Researcher: The site on Endoribonuclease L-PSP from Geoglobus acetivorans mixes charged and polar side chains with rings and small nonpolar patches, spread over helices and loops. A nanobody has to cover the nonpolar parts while finding partners for the polar groups it buries.

The target sequence is: MKRINSEDVPKAGPYSHAVEAGKLIFLSGQIPPDDVKNAEFEEKVEKTLKNVGKILASAGADFSQVVKVTVYLRDVSKFGRFNEIYRQYFPHEPARSVVEVSALPKDAELMIEVIALKED

The starting nanobody is: QVQLVESGGGLVQAEGSLRLSCLVSGDISSKYILGWYRQAPGKQREFVARIMANGDTAYADSVRGRFTISKDNSKKTLYLQMGSLQPEDTAVYYCRLVTKDRYWGQGTQVTVSS

Modelled complex:
């Protein structure tokens, strides 16, 4: 088991940004960074995905290697707006779950969690 | 029927530079990820850099600051400008396109001598 942490993504707790186990890479859920907490929903989605991308890169991977995405939304009525950003990052259409939750850390509007597969 | 053809590989001395090209032919989706991967002898193929249709880029930690990915839409060509090359960069470099499907080029060899 290999622990991966990106120098470019904040880490605020007792977790790794990602853990590599066998051929799978498990990323910790990412929420919008503090610098966009007052931004429009779309910018929060984009900045969250950019941080996911930085963690993937530190693990030697990219969005195209993601096989599962779990999305936590405070307001599922924003699902369509989420999708318009999301589809740019996941043209390969990995498996996905989207759920509405009553709360997230730091009162975040969304959290994105991914599992990626190492290249052979 | 998408095809990817790499070129620009070769032998270069340490601290040198190369530019790789990848010609993309065929019909492709407007949403895609183009990238470069590499495989050194005896190692797994690893991510190097990618560029999305919207221009967003990312780099592996080992090449950040030394390599630059770019594309020219009018020429349907993906580039990798490689600077400050080291022997550890020796590998076969593969162009990759991801849409709903995954496409690979045949690769181009880069050898960096000390």
């Amino acid at each position: 088991m290999k622990r991966i942490n990106s120098e470019d993504v904040p880490k605020a707790g007792p977790y790794s940004h990602a853990v590599e186990a066998g051929k799978l890479i498990f990323l910790s859920g990412q929420i919008p960074p503090d610098d966009v907490k007052n931004a429009e929903f779309e910018e929060k989605v984009e900045k969250t995905l950019k941080n996911v991308g930085k963690i993937l890169a530190s693990a030697g991977a990219d969005f195209s290697q993601v096989v599962k995405v779990t999305v936590y939304l405070r307001d599922v009525s924003k699902f369509g707006r989420f999708n318009e950003i999301y589809r740019q990052y996941f043209p390969h259409e990995p498996a996905r779950s989207v759920v509405e939750v009553s709360a997230l850390p730091k009162d975040a509007e969304l959290m994105i969690e991914v599992i990626a597969l190492k290249e052979d | 029927q998408v095809q990817l053809v790499e070129s620009g590989g070769g032998l270069v001395q340490a601290e040198g530079s190369l530019r790789l090209s990848c010609l993309v032919s065929g019909d492709i989706s407007s949403k895609y990820i183009l990238g470069w991967y590499r495989q050194a002898p005896g190692k797994q193929r690893e991510f190097v850099a990618r560029i999305m249709a919207n221009g967003d880029t990312a780099y592996a930690d080992s090449v950040r600051g030394r390599f630059t990915i770019s594309k020219d839409n009018s020429k349907k060509t993906l580039y990798l400008q490689m600077g400050s090359l080291q022997p550890e960069d020796t590998a076969v470099y593969y162009c990759r396109l991801v849409t709903k499907d995954r496409y690979w080029g045949q690769g181009t060899q880069v050898t960096v001598s000390s």

How do they meet?

Modeller: All structures and binding effects here are computed, not measured, and numbering is sequential along each chain. The binder's CDR1 lies by target R87 and P91, its CDR2 by target D62 and Y89, and its CDR3 along target S64, H92 and E93. The framework also reaches target Q65 and E119.

Researcher: With that design as parent, what do the binder replacements Y59V in CDR2 and V98A in CDR3 do?

Modeller: Predicted binding is essentially unchanged, so the parent stays. Either residue at 59 only grazes target A57. Alanine gives up valine's packing against target S64 and H92 and just brushes S64 and P91, a loss that seems tolerable in this pair.

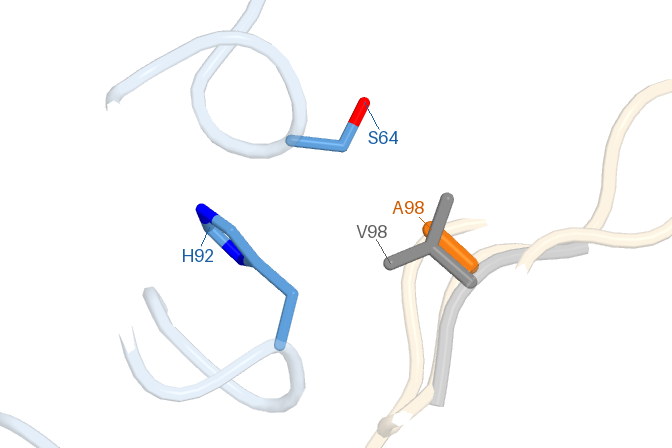
V98A near target S64 and H92, with the old side chain gray, the new one orange and target residues blue. Throughout, dashed lines are the polar contacts of just the one model drawn; the discussion ignores those that don't recur across predictions.

Researcher: What about K31P in CDR1?

Modeller: Predicted affinity rises, and this mutant becomes the parent. Lysine rests against target R87, whereas proline also reaches Q88 and P91, although binder I33 and Y37 lose contacts with target S64. Proline probably helps by stiffening the loop and removing a positive charge beside an arginine.

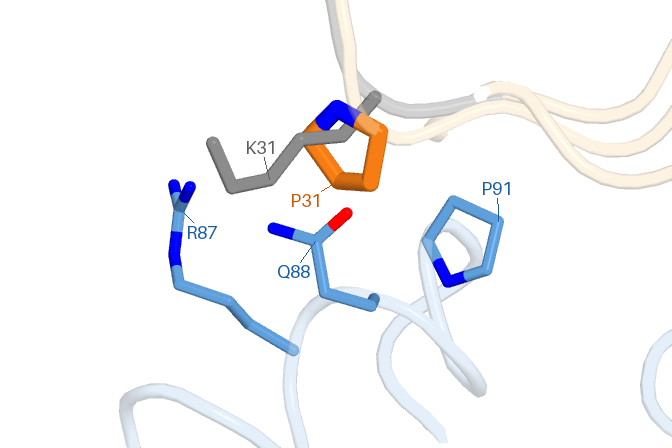
K31P with target R87, Q88 and P91.

Researcher: And K100R in CDR3?

Modeller: Predicted binding stays about level, and the parent is kept. Both side chains lie against target E93 and form a salt bridge with it, so either positive group appears to serve.

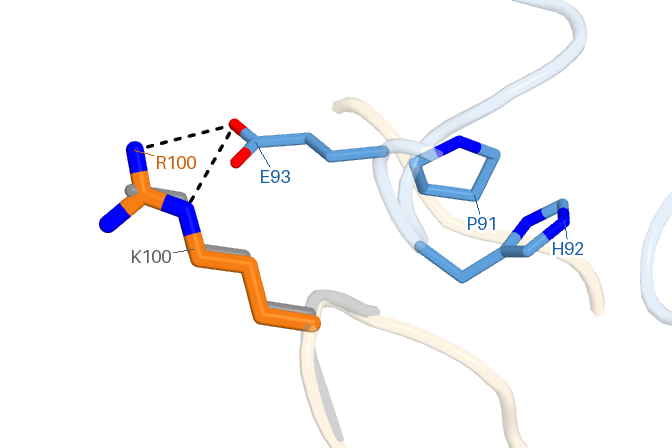
K100R with target P91, H92 and E93.

Researcher: Suppose P31K is combined with V98L.

Modeller: Predicted affinity falls sharply, and the mutant is dropped. The parent's contacts from P31 to target R87, Q88 and P91, and from V98 to target S64 and H92, give way to an uncertain placement. This is simply the starting design plus V98L, so leucine seems poorly tolerated, at least alongside K31.

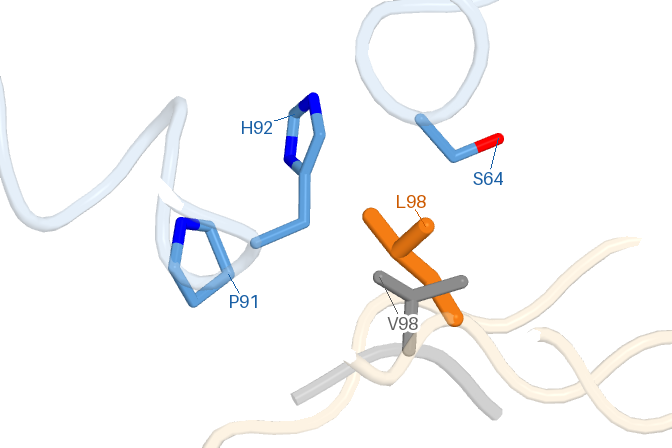
V98L with target S64, P91 and H92.

Researcher: How do V98M and T99H fare in CDR3?

Modeller: The pair is expected to reduce affinity and is not kept. Methionine retains valine's contacts, but the backbone hydrogen bond from position 99 to target H92 disappears. Binder K100 bonds to the backbone of target P91 and loses its packing with E93, while binder R102 releases target S64. The loop seems to slip, through either replacement or both.

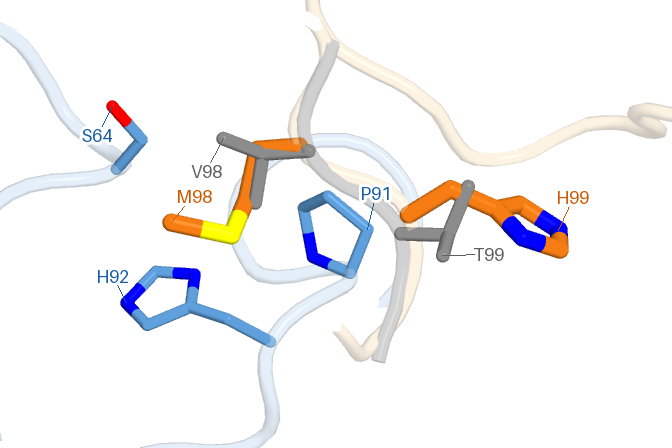
V98M and T99H with target S64, P91 and H92.

Researcher: What happens with R50E in CDR2 and R96L in CDR3?

Modeller: Predicted binding is greatly reduced, so the parent stands. No reliable binding geometry emerges. In the parent, R50 forms a salt bridge with target D62, and R96 with target E119. Both pairings are removed, and glutamate would probably repel D62, but the two effects cannot be separated.

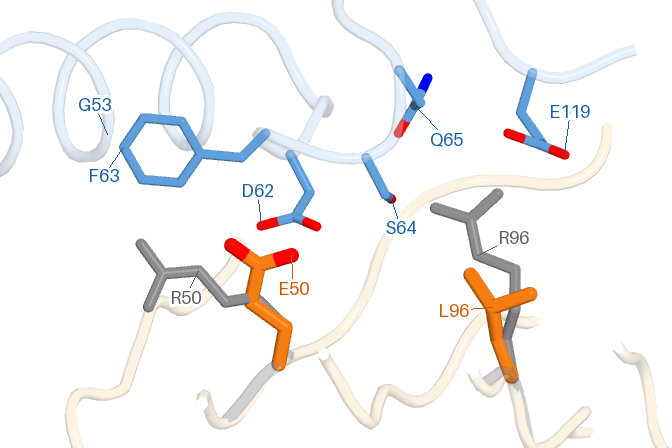
R50E and R96L laid onto the parent's pose, with target D62, F63, S64 and E119.

Researcher: And N54A with Y59L, both in CDR2?

Modeller: Predicted affinity hardly moves, and neither is adopted. Asparagine's faint contact with target E46 goes, leucine skims target A57 as tyrosine does, and binder M52 leaves target Q88. Both replaced side chains appear peripheral.

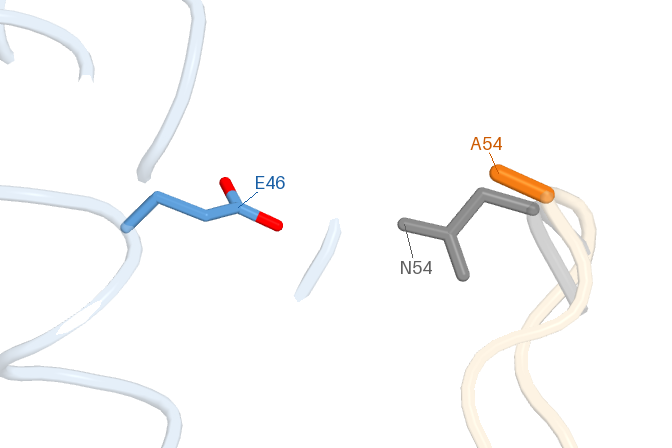
N54A with target E46.

Researcher: What of R96H and R102H in CDR3?

Modeller: Together they are expected to enhance affinity, and the mutant becomes the parent. Position 96 loses its salt bridge to target E119 and its hydrogen bond to target S64. H102 leans against S64, where arginine bonds to the backbone. Binder Y37 regains its hydrogen bond to S64, while binder F47 leaves target G60. Compact, mostly neutral rings may fit better here, though the contacts do not fully explain the gain.

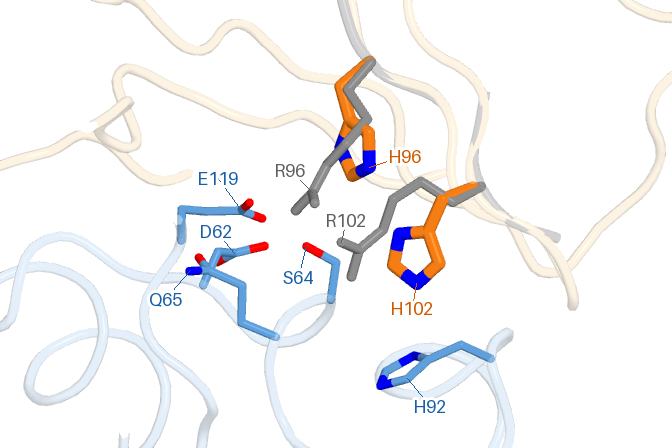
R96H and R102H with target S64, Q65, H92 and E119.

Researcher: How about M52L and D56K in CDR2?

Modeller: Predicted binding is about the same, so the parent remains. Leucine keeps methionine's contact with target Y89 but not Q88. Lysine settles against target E46, whereas aspartate only brushes target K50 and Y89. Binder D61 also comes near the like charge of target D8, so gains and losses may cancel.

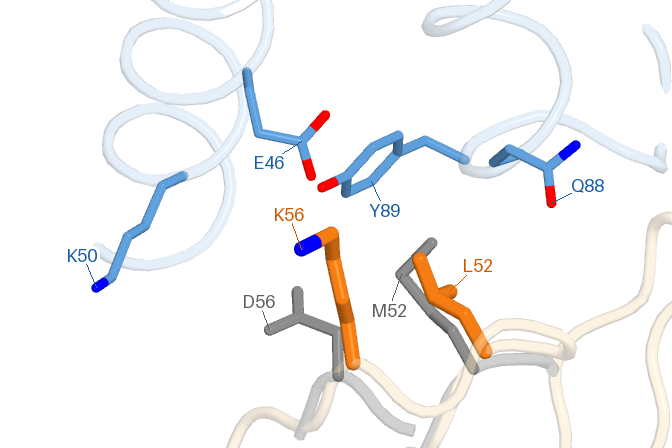
M52L and D56K with target E46, K50, Q88 and Y89.

Researcher: And M52L with A58G, in the same loop?

Modeller: Predicted binding is improved, making this mutant the parent. Leucine again sits against target Y89, and binder D56 now hydrogen bonds to that tyrosine. Neither residue at 58 makes a lasting target contact, but glycine may let the loop adjust. The preceding mutant also carries leucine, so the gain may depend on G58, on keeping D56, or on both.

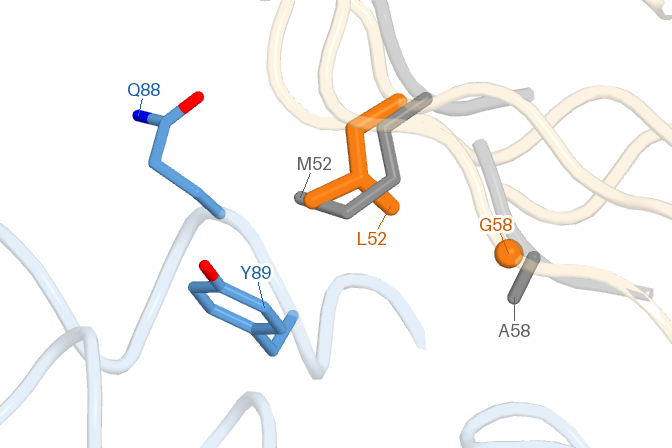
M52L and A58G with target Q88 and Y89.

Researcher: What do Y32F in CDR1 and T99H in CDR3 do?

Modeller: Predicted affinity drops steeply, and both are discarded. The mutant has no dependable placement. In the parent, Y32 only grazes target P91, while T99 pairs backbones with target H92. That bond is also lost in the earlier mutant carrying T99H, making histidine the likelier cause, though it is never tested alone.

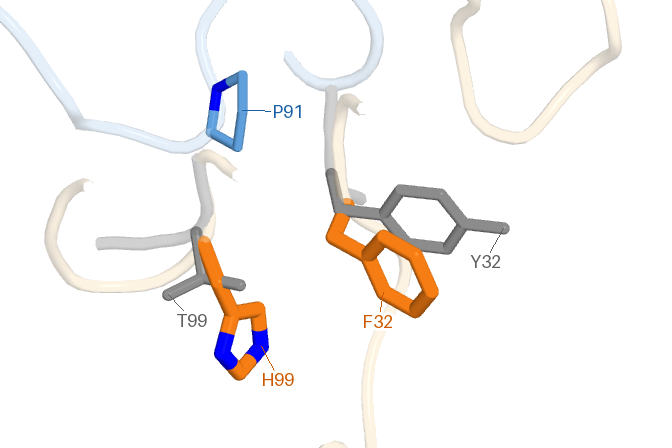
Y32F and T99H laid onto the parent's pose, with target P91.

Researcher: Take S30D in CDR1 with H102Q in CDR3.

Modeller: Predicted binding is effectively unchanged, and the parent is retained. Aspartate loses serine's light contact with target R87 and Q88. Glutamine trades histidine's packing against target S64 for a hydrogen bond to its backbone, and binder V98 adds contact with target P91. Position 102 seems able to meet S64 either way.

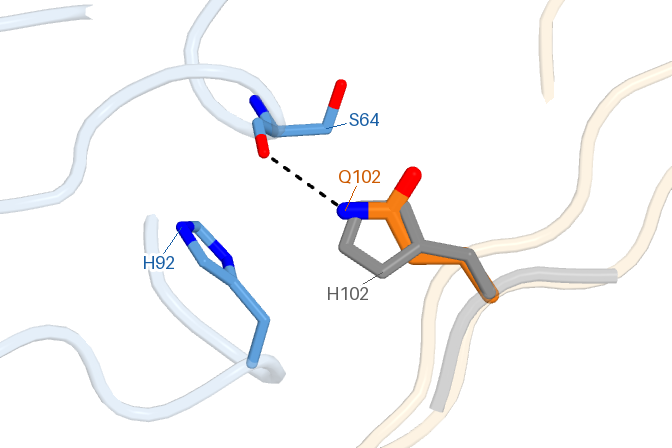
H102Q with target S64 and H92.

Researcher: What about L52S in CDR2 and V98L in CDR3?

Modeller: Predicted affinity falls, so neither is carried forward. Serine loses leucine's contact with target Y89. L98 adds target P91 to valine's contacts, and binder I33 and F47 gain some packing, but binder Y37 loses its hold on target Q65. A smaller side chain at 52 and a larger one at 98 could each contribute.

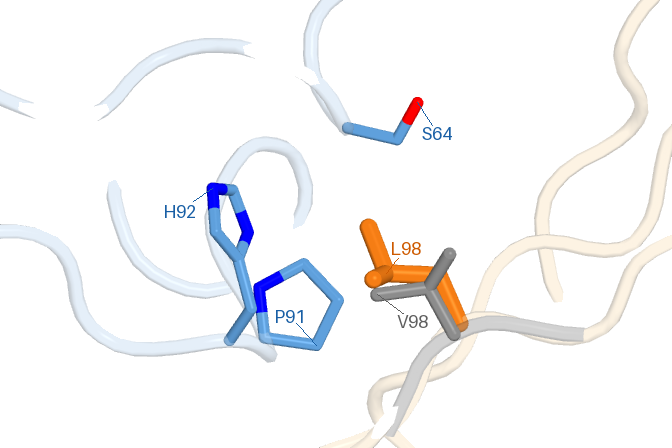
V98L with target S64, P91 and H92.

Researcher: And I28V with P31K in CDR1?

Modeller: This pair is expected to reduce affinity greatly and is set aside. Its position on the target is uncertain. I28 has no persistent target contact in the parent, whereas P31 nestles against target R87 and P91. Given proline's earlier benefit alone, its removal is the likelier cause.

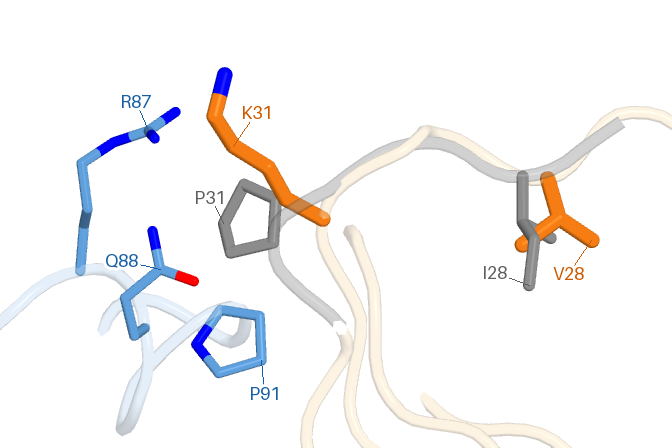
I28V and P31K laid onto the parent's pose, with target R87, Q88 and P91.

Researcher: How do R50T and Y59F fare in CDR2?

Modeller: Predicted binding is much reduced, and the parent holds. Threonine hydrogen bonds to target D62 but loses arginine's salt bridge and its contact with target F63. The framework also loses salt bridges to target E119 and D8 and a hydrogen bond to target S58. Phenylalanine still just grazes target A57, and other replacements at 59 seem tolerated, which points to R50T.

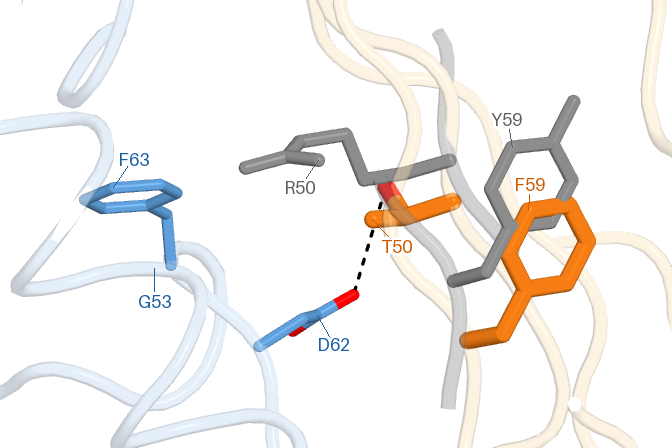
R50T and Y59F with target G53, D62 and F63.

Researcher: What about I33V in CDR1 and L52V in CDR2?

Modeller: Predicted affinity falls, and the mutant is not kept. V33 still meets target P91, V52 touches target Q88 as well as Y89, and binder V98 gains contact with target P91. These contacts do not explain the decline, though shorter side chains may fill the space less snugly.

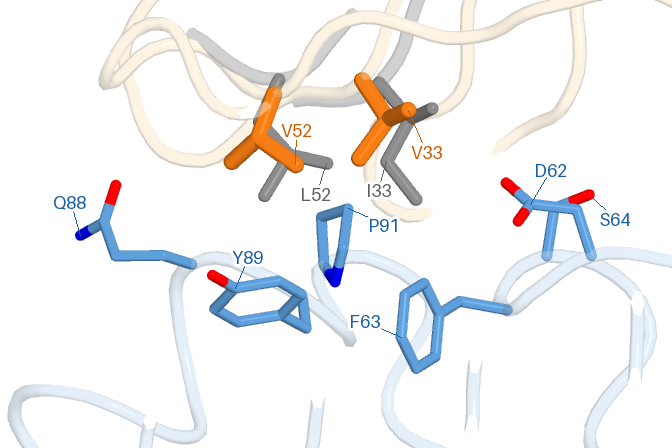
I33V and L52V with target F63, Q88, Y89 and P91.

Researcher: Which design is best overall?

Modeller: The one carrying K31P, M52L, A58G, R96H and R102H, whose predicted binding is greatly improved over the start.

Its sequence is: QVQLVESGGGLVQAEGSLRLSCLVSGDISSPYILGWYRQAPGKQREFVARILANGDTGYADSVRGRFTISKDNSKKTLYLQMGSLQPEDTAVYYCHLVTKDHYWGQGTQVTVSS

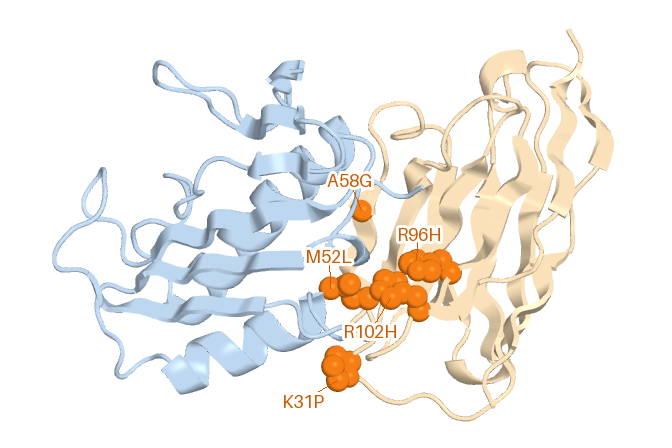
The final complex, with the target pale blue, the binder pale orange and side chains that differ from the start as orange spheres.

Researcher: What does this target want from a binder?

Modeller: The predictions favor proline at binder position 31 against target R87 and P91, arginine at 50 against target D62 and F63, and T99 pairing backbones with target H92. They favor substantial nonpolar side chains at 33 and 52, facing target P91 and Y89, and a small one at 98. Binder D56 bonds to target Y89 in the design carrying G58, and framework Y37 and R45 hold target Q65 and E119.

Lysine or arginine suits binder position 100 beside target E93. Near target S64, histidine at 96 with histidine or glutamine at 102 is preferred to the original arginines. The predictions argue against lysine at 31, losing arginine at 50, shrinking 52, enlarging 98 and histidine at 99, though most of these warnings rest on paired replacements.